Mutations in a minibinder against an actinomycete thioesterase domain

The target was a thioesterase domain-containing protein from Actinomycetes.

Target sequence: MNATGRWLLREPLPEVPARLFCLPYSGTGASSLRRWPARIGQLEVCPVQLPGREHRIRHEPYQDVQRFADDACEALAPWLDRPYALFGHCMGALLAHALAVRLERSAERPPALLVVSSAVVPHLPPSRRYRAPSPGVTGVYHPSMTDEEFTAELHQVSQALGGGDVLPELVPLALRVLRADVELCYGYQLAAPVPVRCPVTALGWTDDPEVAPAQMDGWRDYGTVRRHDLDGGKLTYLAAPPALLRIIEDDFAEAVSARPAATSS

Starting binder sequence: GKTRKERVLEYAKEGVDEMDFQYLIVAIIEIIEDDFDEDFVSELSKELLLRLADTLEIDVSEDMSKEELVEAIKDYFEEINS

Predicted complex (target, then binder):
């Protein structure tokens, strides 16, 4: 067995013609997309489970994005037998891009679409990608945040998923995962843009305090980019807003129908 | 007051939000790794026993009875402690 643990919450259905692999947001696991529909048009939603959370809570979290990409490429190989897209928000966007690069290098079927949401491009230094906490500023993630500041963010995520605050006795366990993910992202930097050959959909959210929509323009150095701005904040995507789902469906359909002819590749 | 084991069991019986569920499973694992108690494990719901087995990578199925799930978990801890 070349992959540890189960990487998908559910085995993909053989009858659904395409797949959307979704990488999780910092501190969350695959179940954070439980409010998403099982399908977006022809795409089966396939939330990817990282080590260090949920049923994989006893597996070591990644400390290296490239190691994640190598392992995920190998683990997902059985499910790449049809067209697919990758989606990620914040941390998930960085992971999705790294995975797309890895898949284009070696997989028999590369991704048809990369969707990146609310993440500044990874070739900029962390000081340009992440904002240090300051009074009156919430919704940002930085390694220098206190346990109290991170706990406030955990409660907001729980509330966005339809729950109450995280139970006080469970907060220390939740903080370990969140800190590990924030450190993974903060320590990650590319020396220069690494383009992908597949189309890129880059999504900005109007009220995101960490990543303003204009900051998503940097993704134009990473491939052929279609930009969309959505109404909402840092966590709005968890609720599967119809506008988001429509963009994913339409951009995927365009990507698949526009596949290169022999004279244009 | 109440011990950690007692509080964790209360959370297990009352139910927790999905985000807390993974952390509850870890707390349960820490408790039974420290001192395996079949009575404590037997009080967990079938849903929790299935998720606990999944996290521990114990081969079980939804068709198993609660008693069979408890036995599978007990056997796992007896094996790793031998």
């Amino acid at each position: 067995m070349n992959a540890t643990g189960r990487w998908l919450l559910r085995e993909p259905l053989p009858e659904v013609p395409a797949r959307l692999f979704c990488l999780p947001y910092s501190g969350t696991g695959a179940s954070s997309l439980r409010r998403w529909p099982a399908r977006i048009g022809q795409l089966e939603v396939c939330p990817v489970q990282l080590p260090g959370r949920e049923h994989r809570i006893r597996h070591e979290p990644y400390q290296d994005v490239q190691r994640f990409a190598d392992d995920a490429c190998e683990a997902l190989a059985p499910w790449l037998d049809r067209p697919y897209a990758l989606f990620g928000h914040c941390m998930g966007a960085l992971l999705a891009h790294a995975l797309a690069v890895r898949l284009e290098r070696s997989a028999e079927r590369p991704p048809a679409l990369l969707v990146v949401s609310s993440a500044v491009v990874p070739h900029l230094p962390p000081s340009r990608r992440y904002r240090a906490p300051s009074p009156g500023v919430t919704g940002v993630y930085h390694p220098s945040m206190t346990d109290e500041e991170f706990t406030a963010e955990l409660h907001q995520v729980s509330q966005a998923l339809g729950g109450g605050d995280v139970l006080p006795e469970l907060v220390p366990l939740a903080l370990r995962v969140l800190r590990a993910d924030v450190e993974l992202c903060y320590g990650y930097q590319l020396a220069a843009p690494v383009p992908v050959r597949c189309p890129v959909t880059a999504l900005g959210w109007t009220d995101d305090p960490e990543v303003a929509p204009a900051q998503m323009d940097g993704w134009r150095d990473y491939g052929t980019v279609r930009r969309h701005d959505l109404d909402g904040g840092k966590l709005t995507y968890l609720a599967a807003p119809p506008a988001l789902l429509r963009i994913i469906e339409d951009d995927f359909a365009e990507a698949v129908s526009a596949r290169p002819a022999a004279t244009s590749s | 007051g109440k011990t950690r084991k007692e509080r964790v069991l209360e959370y297990a019986k009352e139910g927790v939000d999905e985000m807390d569920f993974q952390y509850l499973i870890v707390a349960i694992i820490e408790i039974i790794e420290d001192d395996f108690d079949e009575d404590f494990v037997s009080e967990l719901s079938k849903e929790l026993l299935l998720r606990l087995a999944d996290t521990l990578e114990i081969d079980v199925s939804e068709d198993m009875s609660k008693e069979e799930l408890v036995e599978a978990i007990k056997d796992y801890f007896e094996e790793i402690n031998s």

All structures and outcomes described here were computed, and none was measured in a binding experiment.

The first mutant, M19I with L24F, was predicted to weaken binding. In the binder's second helix, Met19 had rested on target Val157, Ser158 and Val166, whereas the shorter, branched Ile19 met Arg34 and Leu161 instead. Phe24 packed on target Leu170, which Leu24 had only grazed, but binder residues 17, 18 and 20 each lost some packing. The starting design remained the template on which further mutations were made.

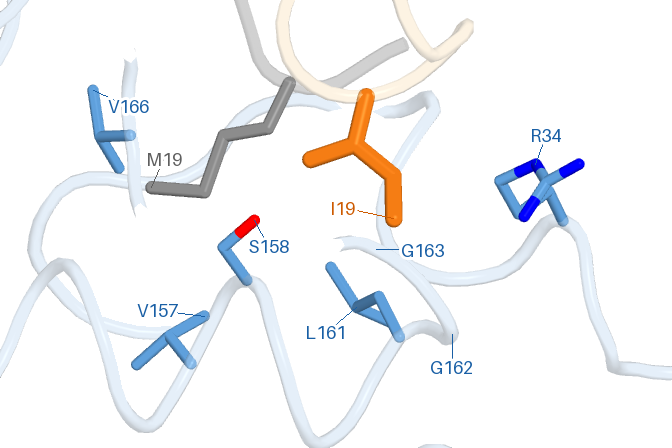
M19I near target Arg34, Val157, Ser158, Leu161 and Val166, with the old side chain gray, the new one orange and target residues blue. In every panel, a dashed line is a polar contact in that particular model; some don't hold up in repeat predictions, and the text doesn't count them.

Predicted affinity was lower for D17L with E18W. Binder Asp17, in the loop before the second helix, had hydrogen-bonded to the backbone of target Gly164, which a leucine side chain cannot do. Trp18 kept the contact of Glu18 with target Arg34 and added Ser31, but binder Asp20 lost its hold on target Val166 and Leu167. The added hydrophobic bulk apparently did not repay the lost backbone bonds.

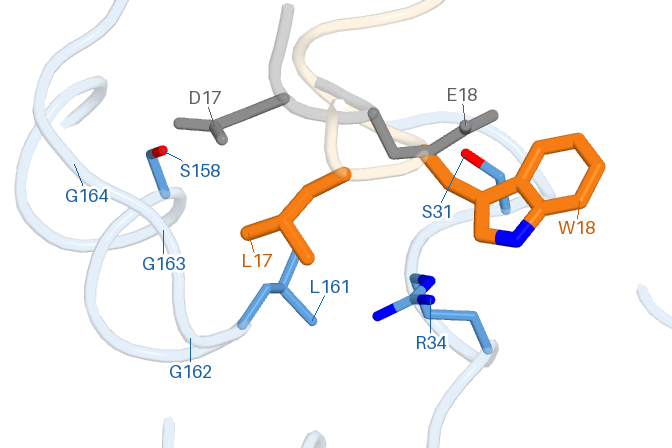
D17L and E18W beside target Ser31, Arg34, Gly163 and Gly164.

I29F, in the second helix, was disfavored by the calculation. Both isoleucine and phenylalanine packed on target Arg58, but in the mutant that arginine lost its salt bridge with binder Glu33. The larger ring may have interfered with the pairing.

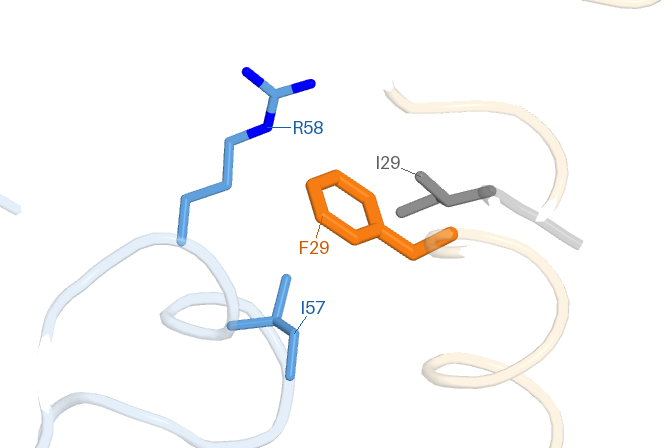
I29F beside target Ile57 and Arg58.

Q22R with L24E was predicted to be severely damaging. The complex could not be modelled reliably, so the new contacts were unknown. Binder Gln22 had packed on target Glu54 and hydrogen-bonded to its backbone, while Leu24 lay at the edge of target Leu170. Losing that bond or placing a charge near a hydrophobic surface could each have been responsible.

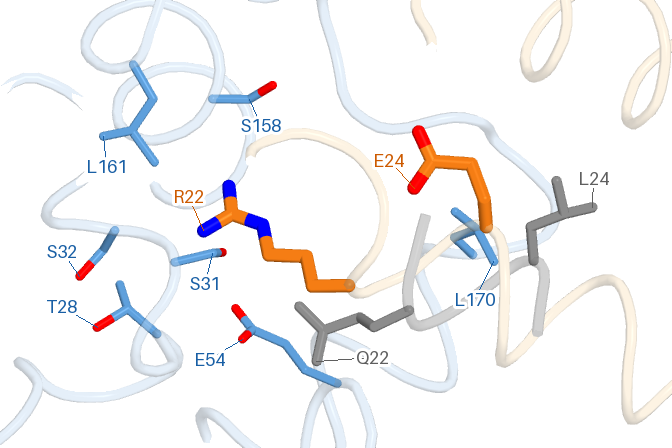
Q22R and L24E with target Ser31, Glu54 and Leu170.

For Y23E with I29T, the predicted effect was strongly negative, and again no dependable binding arrangement emerged. Binder Tyr23 had covered target Leu170, Leu173 and Ala174, and Ile29 had leaned on Arg58. A carboxylate is a poor partner for such a nonpolar patch, which made Y23E the likelier cause, although it was not tested alone.

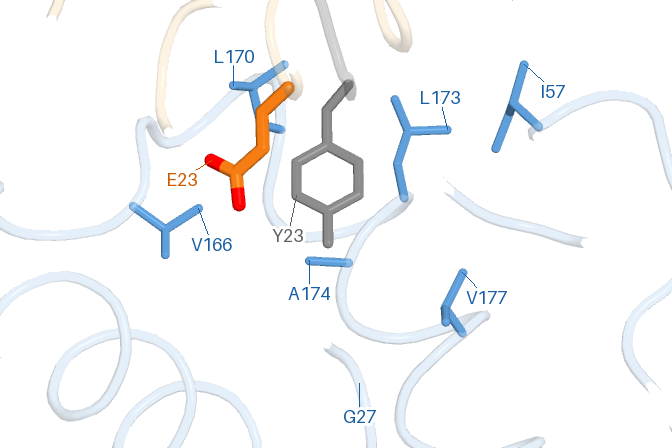
Y23E facing target Leu170, Leu173 and Ala174.

T55K was predicted to weaken binding greatly. Thr55, in the binder's fourth helix, had packed against target Arg58. With lysine there, the binder's placement became uncertain, plausibly because a long, positively charged side chain was unwelcome beside the arginine.

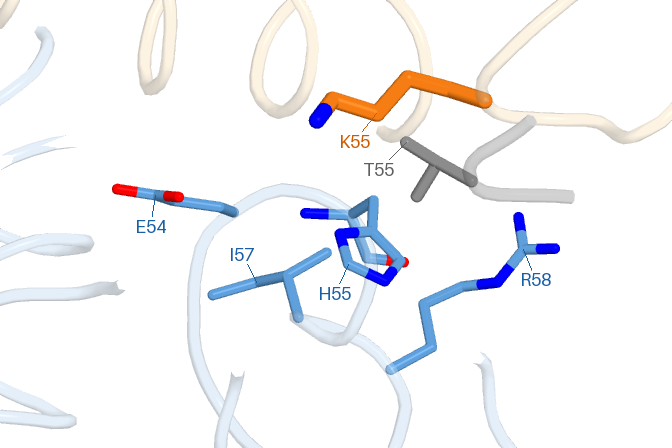
T55K near target His55 and Arg58.

E18D was predicted to be tolerated, with little change either way. Like Glu18, the shorter Asp18 packed on target Arg34, and it also formed a salt bridge with it, while binder Gln22 gained contact with target Ile57. These additions brought no clear benefit, and the template kept Glu18.

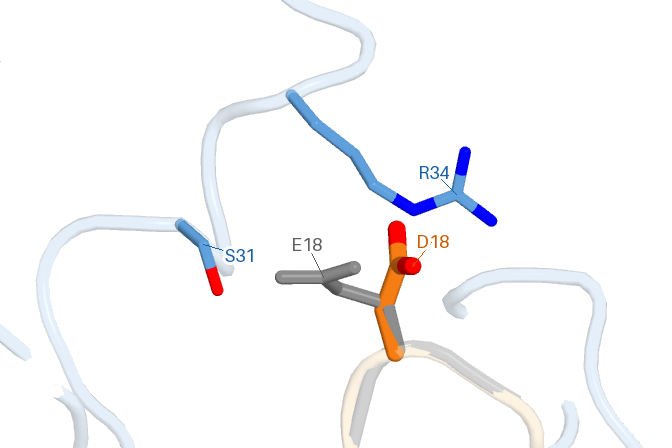
E18D beside target Ser31 and Arg34.

D20N was predicted to strengthen binding. Binder Asp20, early in the second helix, had packed on target Val166, Leu167 and Leu170 and hydrogen-bonded to the Leu167 backbone. Asn20 kept all of this and added a bond to the backbone of Asp165. An amide can donate as well as accept hydrogen bonds, and shedding a negative charge probably also helped beside this acidic and hydrophobic loop. This mutant became the template.

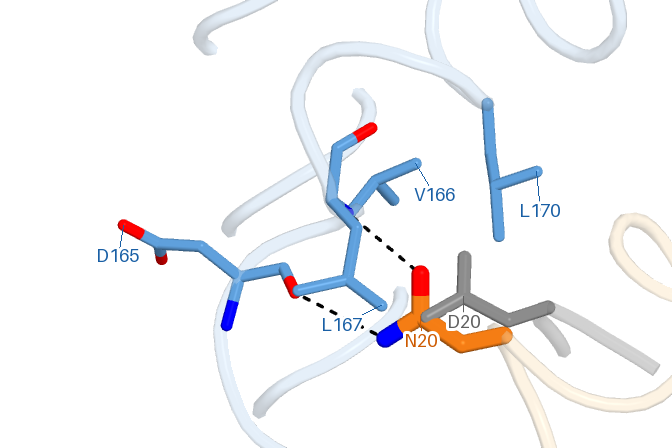
D20N against target Asp165, Val166, Leu167 and Leu170.

The calculation favored V26P with L52I. In the second helix, Pro26 packed on target Ile57 and Leu173 just as Val26 had, while residue 52, in the fourth helix, made no consistent target contact before or after. Binder Arg4 newly reached target Glu169. Proline can bend a helix and may have adjusted the fit, but the contacts did not show which mutation helped. Both were carried forward.

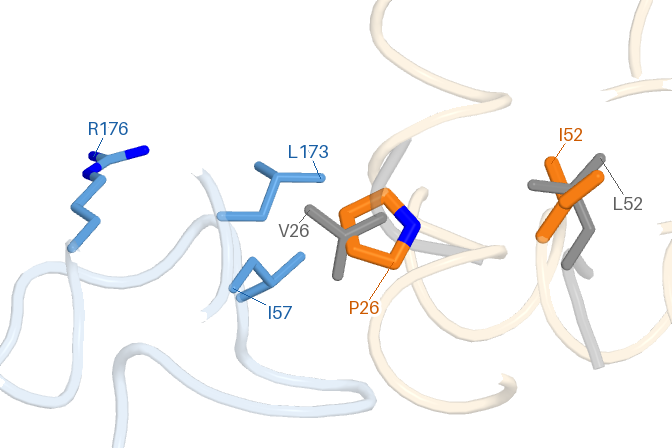
V26P and L52I, with target Ile57, Leu173 and Arg176.

Predicted affinity was much lower for R7E with D17G. Arg7, in the binder's first helix, had formed a salt bridge with target Glu169. Glu7 put a like charge there, and binder Arg4 also lost contact with that glutamate. Gly17 gave up the bond to the Gly164 backbone and hardly reached Gly163. Either loss could have mattered, and new contacts from binder Val16 and Glu18 did not compensate.

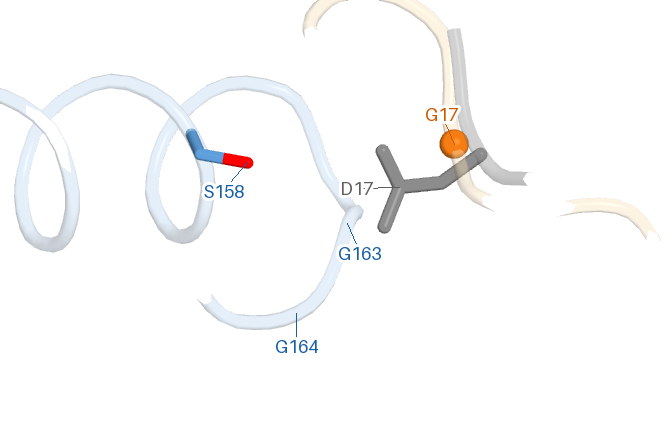
D17G near target Ser158, Gly163 and Gly164.

E18Q with N20E was strongly disfavored by the calculation. Neutral Gln18 only brushed target Arg34, and Glu20 retained none of the packing or backbone bonds of Asn20. Binder Asp17 also came away from target Gly163 and Gly164. Since aspartate had occupied this site, the extra length of glutamate may have mattered as well as its charge, though E18Q could have contributed too.

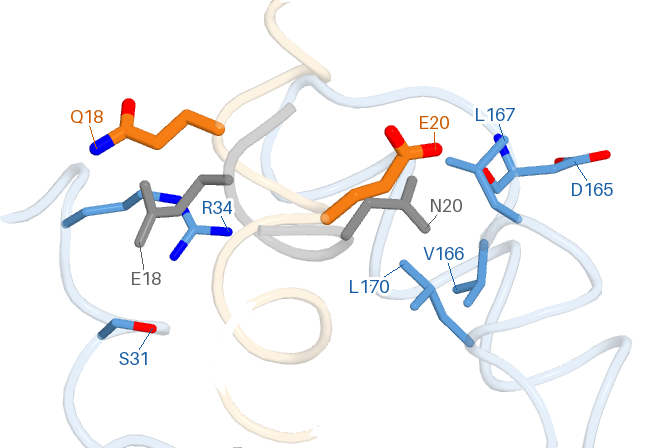
N20E and E18Q with target Arg34, Asp165, Val166, Leu167 and Leu170.

The predicted effect of Y11K with Y23V was sharply negative. Tyr11, in the binder's first helix, had packed on target Leu167 and Glu169 and hydrogen-bonded to the latter, but Lys11 kept only Leu167. Val23 still touched target Leu170 and Leu173, yet lost Ala174 and the bond that Tyr23 made to the Gly27 backbone in this template. The salt bridge from binder Arg7 also disappeared. A positive charge near Glu169 was apparently not enough to offset the loss of both tyrosines.

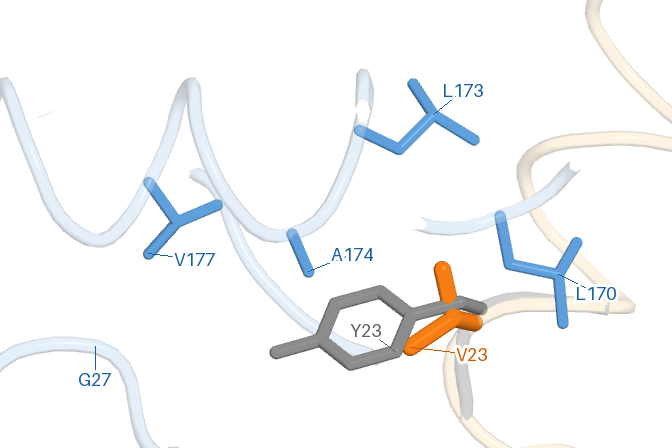
Y23V near target Gly27, Leu170, Leu173 and Ala174.

V8I with I29T was predicted to be advantageous. Val8, in the first helix, had made no lasting target contact, whereas the slightly larger Ile8 reached Leu170. Residue 29 only skimmed target Arg58, as either isoleucine or threonine. Binder Val16, Met19 and Gln22 gained packing on target Leu167, Leu161 and Ser31, respectively, though Met19 left Val157. Fuller hydrophobic packing was a plausible explanation, but neither mutation was isolated. Both joined the template, which also pointed to Y23E as the problem in the earlier mutant containing I29T.

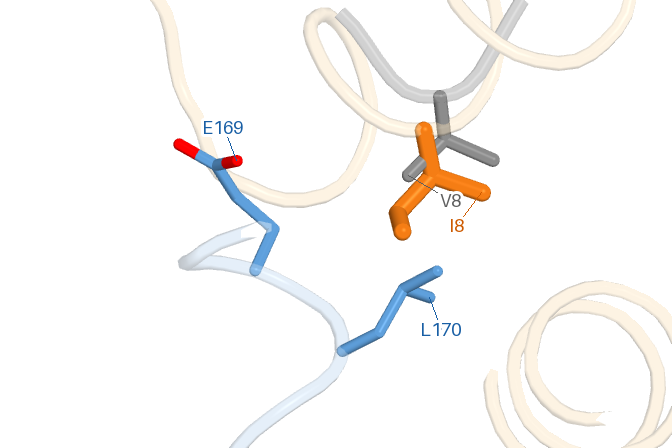
V8I beside target Glu169 and Leu170.

P26Q with E57N was predicted to be highly damaging. Polar Gln26 kept target Ile57 but lost Leu173, and Asn57, in the loop after the fourth helix, lacked the hydrogen bond from binder Glu57 to target His59. Binder Arg4 and Ile8 also lost their contacts with Glu169 and Leu170, suggesting a wider shift across the interface. The mutant was not kept.

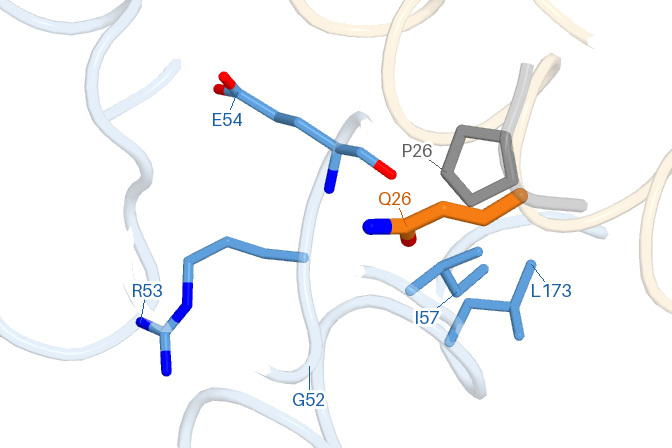
P26Q near target Ile57 and Leu173.

The best design therefore carried V8I, D20N, V26P, I29T and L52I. It was strongly favored over the starting binder, and its interface was predicted with confidence.

Final binder sequence: GKTRKERILEYAKEGVDEMNFQYLIPAITEIIEDDFDEDFVSELSKELLLRIADTLEIDVSEDMSKEELVEAIKDYFEEINS

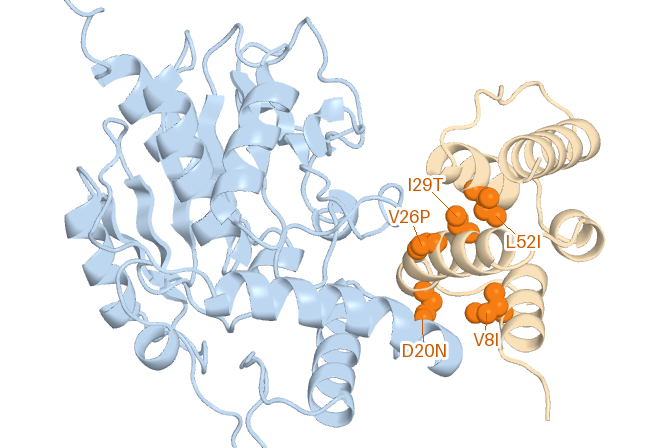
The final complex, with the target pale blue, the binder pale orange and side chains that differ from the start as orange spheres.

The predictions favored covering the target's hydrophobic surface around Val166, Leu167, Leu170, Leu173 and Ile57 with tyrosines at binder positions 11 and 23, isoleucine at 8 and a compact nonpolar residue at 26. Along the neighboring target loop, they favored methionine at 19 and short polar side chains that bond to backbone, namely Asp17 and especially Asn20, the only improvement traced to a single mutation. Around these, binder Arg7 paired with target Glu169, Glu33 with Arg58 and Glu57 with His59, while either acidic residue served at 18, facing Arg34.

The calculations argued against lysine at 55 and phenylalanine at 29, both beside target Arg58. Less certainly, because the mutations came in pairs, they also disfavored glutamate at 7, 20 or 23, smaller side chains in place of the tyrosines, glutamine at 26, and loss of the backbone bond at 17.